# Mutations in a minibinder against a Saccharibacteria transcriptional repressor

The target is a transcriptional repressor from Candidatus Saccharibacteria.

Target sequence: MNNEIILFKNILKEAKLSLTEPRLEVFMILLNAKKPLRAAEISKRRKKANRASIYRTLNLFNELHITNIILRGWTPLVELSDKFQPHHHHITCMVCKKSELINSHKIEESLQEISNQKGYILKQHTVELYGICAKCQAKTDLA

Starting binder sequence: MTRREAVEAVERAGKAAFEAGASYAELDALMESLLAEFRRSMDLREDLEEFLMYKFYSYAQNGKPVFKGIEDLLNQ

The two are predicted to dock like this:
Amino acid sequence: MNNEIILFKNILKEAKLSLTEPRLEVFMILLNAKKPLRAAEISKRRKKANRASIYRTLNLFNELHITNIILRGWTPLVELSDKFQPHHHHITCMVCKKSELINSHKIEESLQEISNQKGYILKQHTVELYGICAKCQAKTDLA
Amino acid sequence: MTRREAVEAVERAGKAAFEAGASYAELDALMESLLAEFRRSMDLREDLEEFLMYKFYSYAQNGKPVFKGIEDLLNQ
């Protein structure tokens, strides 16, 4: 909690931006949710909300890589980036929409190796998997 | 009205609002007006509604989409 807030403040400072009440409030909502949220869910949790203010904050957070946008079905969801939730990669069933964490150790090692082979120092990455879970495969009859 | 037409409408309206420097109140009023029109002209599902709102405000406040790659996936 405290380390995440310090990192958040430093990101804003490096971007020469102020820590405003809307920015802190949205960040804390996302941090405490521990799951991706719709913009409407963030709006309901704010004390003073209009859509323009919510989306301005979310757009800024996306540009600063504070958040990632995840598409579940057609719904855009927002969560904190790997800067705040290291090694949190998900696989999501496209049919039932259930998500689960995947083991990131091998993913992290593979990404580092590939990056090093190309001569890069890896600074950031995003990995999200989409597929069809075993339960839904049985329902679709392999059709 | 098709989904593609709704997306194009929010792009046009968002870009125009960005160029005009629309206030937060003006953006919210415009978004409500667009949503009312979409509800009259199409079967506006909740997931599409949230997608359209995100696109509108991205254009209206930044002059460009916030998640280009996601947009391409939706068109496939």

All structures and binding changes described here are computational predictions, not experimental observations.

## Glutamate 50 to lysine

Binder Glu50, in helix 3, lies against target Arg38 and forms a salt bridge with it. Mutation to lysine is predicted to weaken binding greatly, and the starting design is kept. The mutant cannot be placed reliably on the target, but the charge reversal probably turns attraction to Arg38 into repulsion.

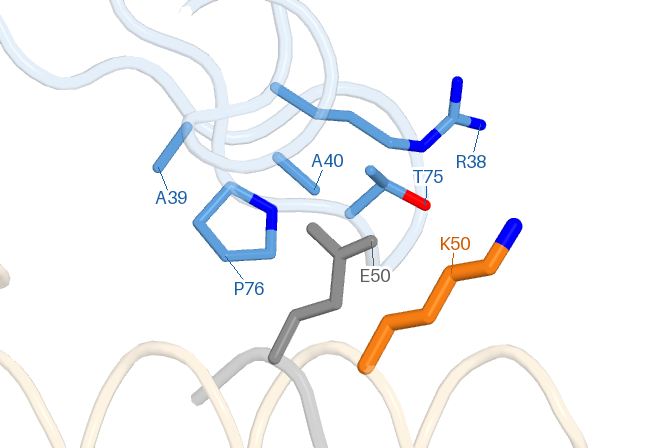
Glutamate 50 to lysine, with the old side chain in gray, the new one in orange, and target residues including Arg38, Ala39 and Ala40 in blue. Each close-up shows one of several predicted models, with close polar atoms joined by dashes; the text follows the consensus of the predictions, so the two can differ.

## Tyrosine 24 to aspartate and tyrosine 54 to tryptophan

Binder Tyr24, in helix 2, touches target Ala52, Ser53 and Arg56 and hydrogen bonds to the arginine. Binder Tyr54, in helix 3, sits among target Tyr55, Leu58, Ile69, Pro76 and Val78. With both mutations, predicted affinity rises, making this the best design so far.

Asp24 keeps the Ala52 contact and forms a salt bridge with Arg56, while Trp54 meets the same hydrophobic patch as the tyrosine. Charge pairing, fuller packing by the larger ring, or both may explain the gain.

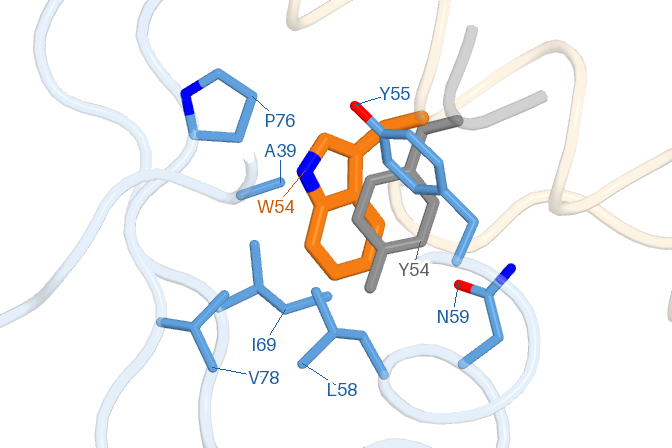
Tyrosine 54 to tryptophan, among target residues including Tyr55, Leu58, Ile69, Pro76 and Val78.

## Leucine 35 to glutamine and isoleucine 70 to methionine

Binder Leu35, in helix 2, only grazes target Arg51, and binder Ile70, in helix 4, rests on target Tyr130. Computed binding is essentially unchanged, so neither mutation is retained. Gln35 hydrogen bonds to Arg51 and Met70 contacts target Leu71, but binder Glu32 loses its salt bridge to Arg51. The gains and losses may cancel.

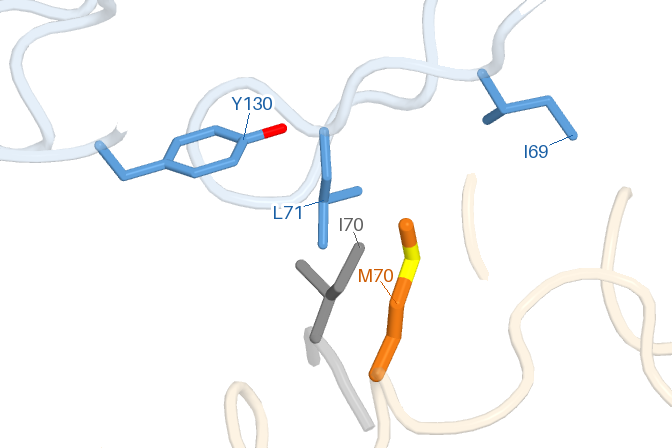
Isoleucine 70 to methionine, with target Ile69, Leu71 and Tyr130.

## Phenylalanine 51 to methionine

In helix 3, binder Phe51 contacts target Leu71, Trp74 and Pro76. The modelled interface improves with methionine, and the mutation is carried forward. Met51 still touches Trp74 and Pro76, and binder Glu50 gains a hydrogen bond to the backbone of target Ala40. A flexible side chain may let this part of the helix settle better than a rigid ring does.

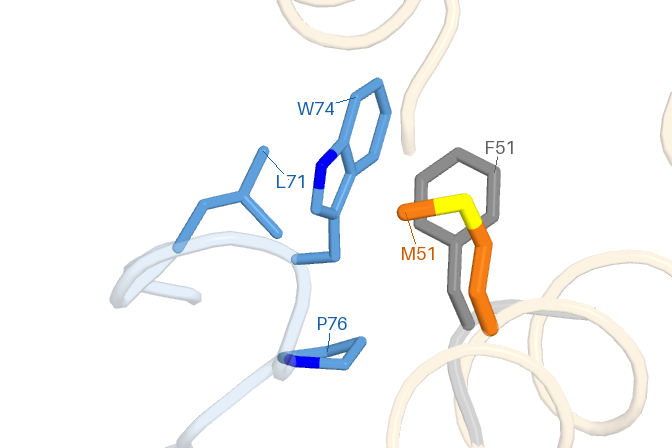
Phenylalanine 51 to methionine, with target Leu71, Trp74 and Pro76.

## Tyrosine 57 to asparagine and glutamine 61 to leucine

Both positions lie in binder helix 3. Tyr57 touches target Arg51, Ala52 and Tyr55. Gln61 lies against target Arg56 and hydrogen bonds to target Asn59 and the backbone of Ala52 and Arg56. The pair of mutations is predicted to strengthen binding, and this becomes the best design so far.

Asn57 touches only Tyr55, while Leu61 covers Tyr55, Arg56 and Asn59. Binder Leu27 now reaches Ala52, and binder Met31 reaches Arg51 and Ala52. Removing the ring may make room for helix 2 while leucine adds nonpolar packing, although neither effect is isolated.

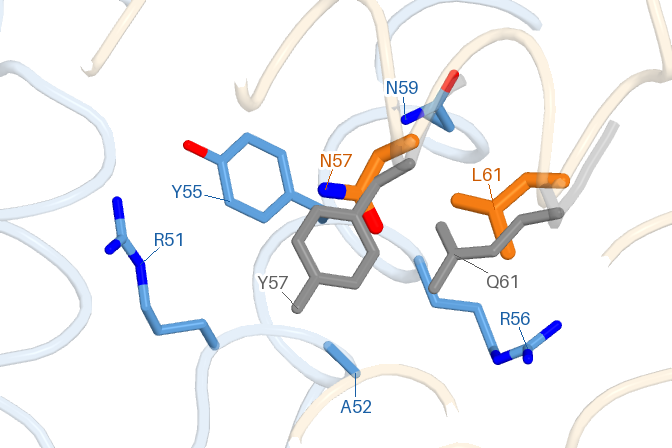
Glutamine 61 to leucine and tyrosine 57 to asparagine, with target Arg51, Ala52, Tyr55, Arg56 and Asn59.

## Lysine 68 to serine

Binder Lys68, in helix 4, makes no persistent contact with the target. With serine, predicted affinity falls sharply, so lysine stays. Ser68 also lacks a stable contact. Elsewhere, binder Phe67 exchanges target Asn62 for Pro76, and binder Leu73 leaves target Leu71. These rearrangements do not explain so large a loss.

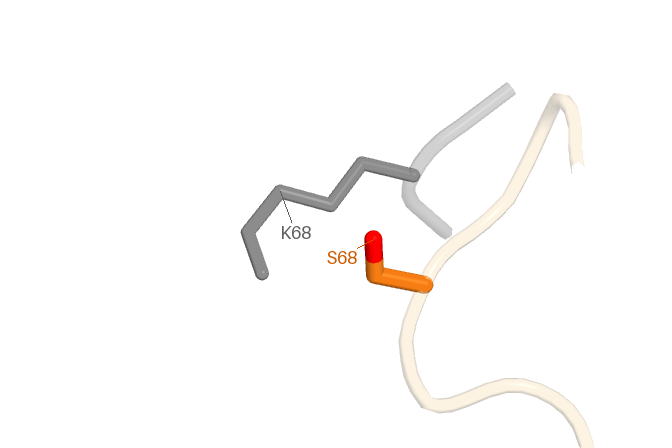
Lysine 68 to serine, with no target residue near enough to be drawn.

## Glutamate 49 to lysine and asparagine 57 to aspartate

In binder helix 3, Glu49 forms a salt bridge with target Arg51, and Asn57 rests on target Tyr55. The double mutant is expected to be a much weaker binder than the best design so far and is set aside.

Lys49 has no lasting target contact, whereas Asp57 stays on Tyr55. Binder Asp28 loses its hydrogen bonds to the backbone of target Arg51 and Ala52. Both the lost salt bridge and the cost of partly burying a charge at position 57 could contribute.

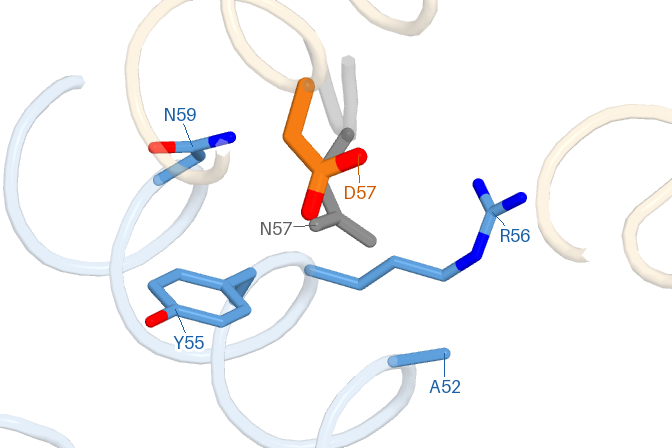
Asparagine 57 to aspartate, with target Ala52, Tyr55, Arg56 and Asn59.

## Aspartate 47 to lysine and phenylalanine 67 to tyrosine

Binder Asp47, in helix 3, touches target Trp74, while Phe67, in a binder loop, contacts target Asn62 and Ile69. Computed binding goes down steeply, and both mutations are dropped. Neither new residue holds a target contact, the binder shifts, and its Glu50 loses the hydrogen bonds to the backbone of target Ala39 and Ala40. Either mutation could be responsible.

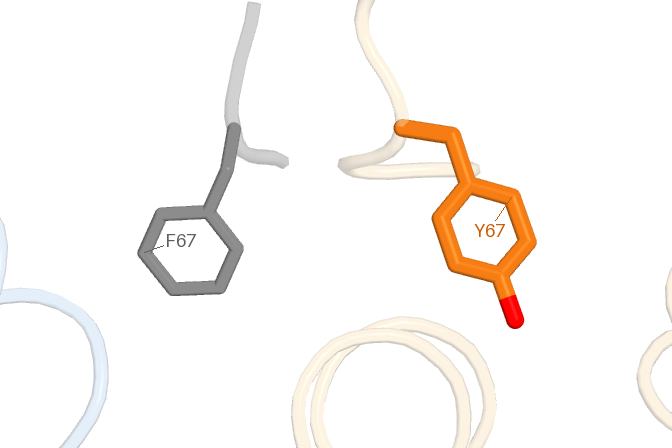
Phenylalanine 67 to tyrosine, with the old binder superposed on the new pose and no target residue close enough to show.

## Asparagine 57 to isoleucine

This design changes only binder Asn57, the helix 3 residue lying against target Tyr55. The modelled interface deteriorates markedly, and asparagine is kept. Ile57 still touches Tyr55, but binder Leu61 no longer does. The bulkier, β-branched side chain may disturb its neighbor's packing.

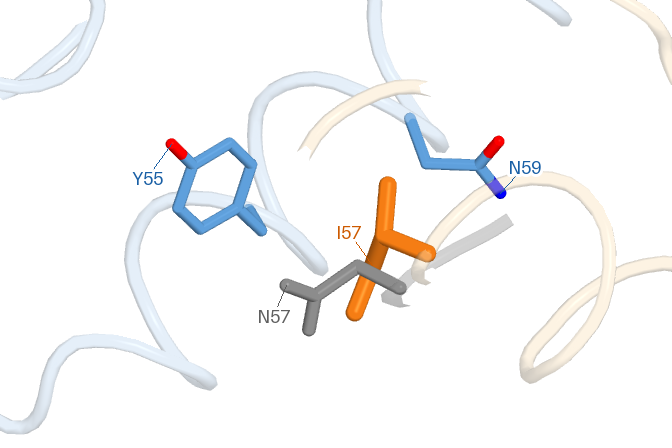
Asparagine 57 to isoleucine, with target Tyr55 and Asn59.

## Asparagine 57 to phenylalanine and glutamine 76 to tryptophan

Binder Asn57 contacts target Tyr55, and Gln76, at the binder's C terminus, contacts target Trp74. Together the mutations are predicted to weaken binding greatly, and neither is retained.

Phe57 reaches target Arg51, Ala52 and Tyr55, as the original tyrosine did, and binder Met31 loses those same partners. Trp76 finds no stable contact. A ring at position 57 appears to compete with Met31, though the terminal mutation may share the cost.

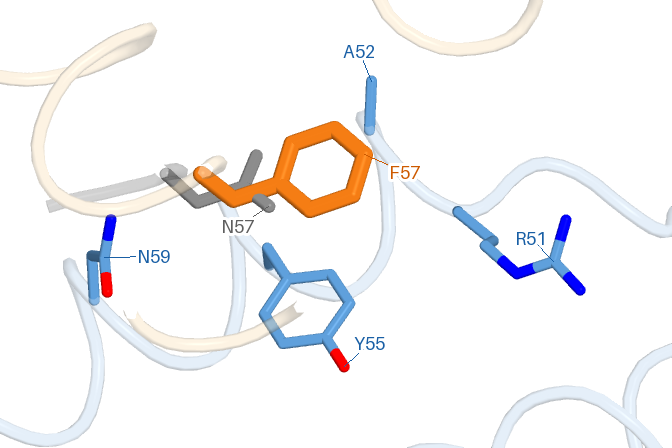
Asparagine 57 to phenylalanine, with target Arg51, Ala52, Tyr55 and Asn59.

## Aspartate 47 to valine and asparagine 62 to glutamine

Toward opposite ends of binder helix 3, Asp47 lies against target Trp74 and Asn62 hydrogen bonds to target Asn59. Predicted affinity falls far below that of the best design so far, which stands. No reliable binding geometry emerges, so contacts cannot explain the loss or assign it to either mutation.

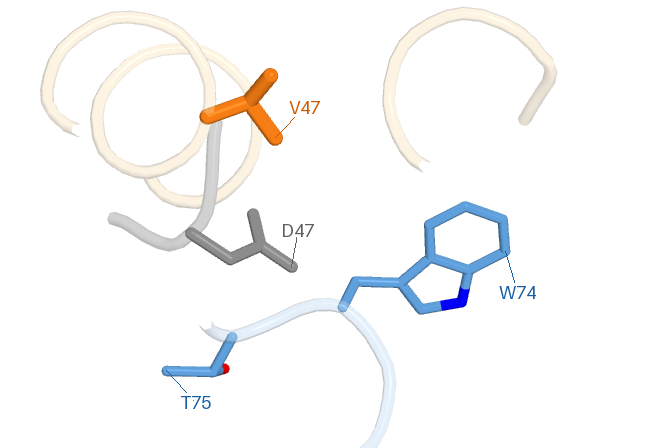
Aspartate 47 to valine, with the variant superposed on the earlier design's pose beside target Trp74 and Thr75.

## Leucine 73 to tyrosine

Binder Leu73, in helix 4, touches target Leu71 and Trp74. The tyrosine design is expected to be a weaker binder and is not carried forward. Tyr73 keeps only the Trp74 contact, and binder Met53 and Phe67 lose contact with target Tyr55 and Asn62, respectively. Leucine probably fits this nonpolar surface better than the larger, more polar ring.

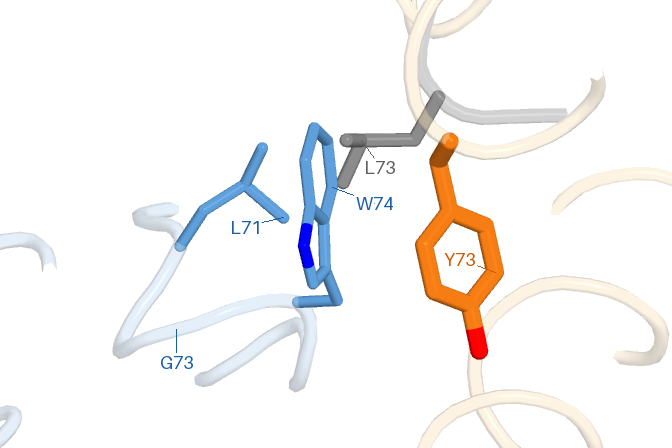
Leucine 73 to tyrosine, with target Leu71, Gly73 and Trp74.

## Methionine 53 to aspartate

In helix 3, binder Met53 rests against target Tyr55. With aspartate, computed binding goes down sharply, so methionine stays. Asp53 forms a salt bridge with target Arg51 and a hydrogen bond to Tyr55, but binder Met31 loses its packing against target Arg51, Ala52 and Tyr55. The new polar bonds probably fail to repay the lost packing and the cost of stripping water from a carboxylate.

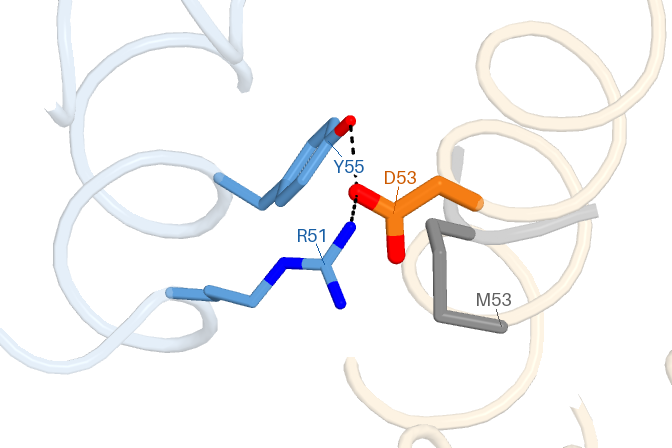
Methionine 53 to aspartate, with target Arg51 and Tyr55.

## Aspartate 24 to glutamate and glutamate 50 to tryptophan

Binder Asp24 touches target Ala52 and pairs with target Arg56. Binder Glu50 contacts target Arg38 and Pro76 and hydrogen bonds to the backbone of Ala39 and Ala40. The modelled interface deteriorates severely, and both mutations are discarded.

Glu24 forms salt bridges with target Arg23 and Arg56, while Trp50 extends to target Tyr55, Leu58 and Val78. The binder shifts, and its Asp28 loses the hydrogen bonds to the target backbone. The bulky indole may force this displacement, but the longer acid could also contribute.

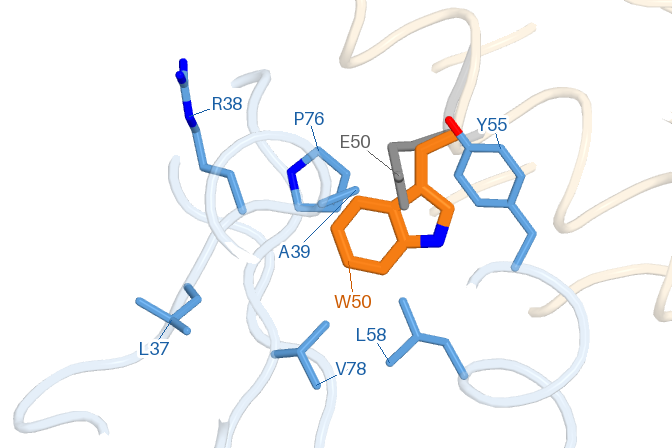
Glutamate 50 to tryptophan, with the old binder superposed on the new pose near target residues including Arg38, Tyr55, Leu58 and Pro76.

## Tryptophan 54 to phenylalanine

Binder Trp54, in helix 3, occupies the patch formed by target Ala39, Tyr55, Leu58, Ile69, Pro76 and Val78. Phenylalanine is predicted to weaken binding by a wide margin, and tryptophan is retained. Phe54 no longer reaches Leu58, and binder Met51 loses contact with Pro76. The smaller ring seems to leave the site underfilled.

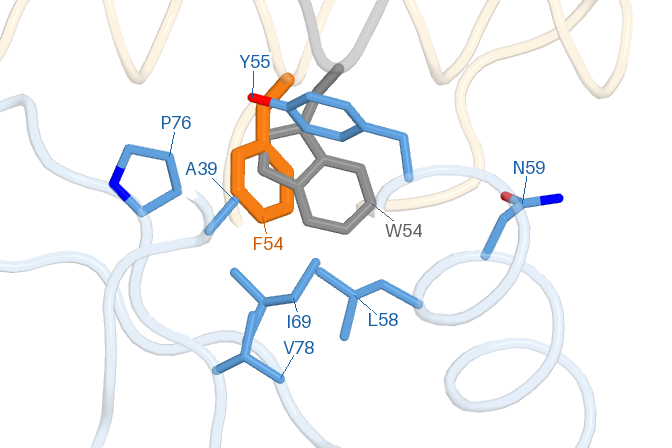
Tryptophan 54 to phenylalanine, among target residues including Tyr55, Leu58, Ile69, Pro76 and Val78.

## Glutamate 50 to proline

Binder Glu50 links helix 3 to the backbone of target Ala39 and Ala40 and touches target Arg38 and Pro76. Predicted affinity falls steeply with proline, so glutamate stays. Pro50 contacts Ala39 and Pro76 without the hydrogen bonds, and binder Glu46 loses its salt bridge to Arg38. As with lysine and tryptophan, the missing carboxylate is a likely cause, and proline may also distort the helix.

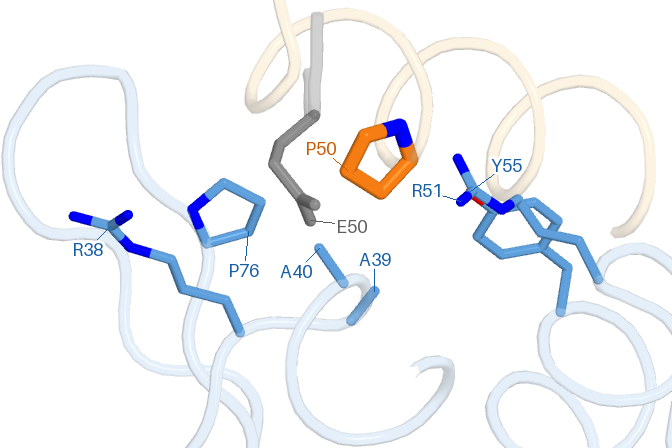
Glutamate 50 to proline, with target residues including Arg38, Ala39, Ala40 and Pro76.

## The best design and what the predictions favor

The best design overall combines tyrosine 24 to aspartate, phenylalanine 51 to methionine, tyrosine 54 to tryptophan, tyrosine 57 to asparagine and glutamine 61 to leucine. Its interface is modelled with confidence, and it is expected to be a much stronger binder than the starting design.

Its sequence: MTRREAVEAVERAGKAAFEAGASDAELDALMESLLAEFRRSMDLREDLEEMLMWKFNSYALNGKPVFKGIEDLLNQ

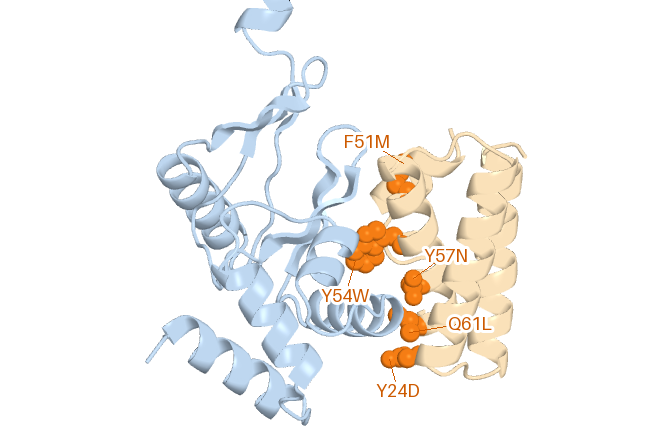
The whole complex, with the target in pale blue, the binder in pale orange, and side chains that differ from the start as orange spheres.

The predictions favor a hydrophobic center on binder helix 3, with tryptophan at position 54 against target Tyr55, Leu58, Ile69, Pro76 and Val78, and methionines at binder positions 51 and 53. Small, neutral Asn57 appears to leave room for binder Met31 and Leu61 around target Tyr55. Binder Phe67 and Leu73 extend the packing to target Ile69, Leu71 and Trp74.

Around this center, the predictions favor acidic binder residues. Asp24, Glu46 and Glu49 pair with target Arg56, Arg38 and Arg51, respectively, while binder Asp28 and Glu50 hydrogen bond to the target backbone.

Single mutations in the binder argue against replacing Glu50, shrinking Trp54, or placing aspartate at 53, isoleucine at 57, serine at 68 or tyrosine at 73. Paired mutations suggest, less firmly, keeping Asp47 and Glu49 and avoiding an acid or a ring at 57. New contacts that come at the expense of established packing or backbone hydrogen bonds tend to accompany lower predicted affinity.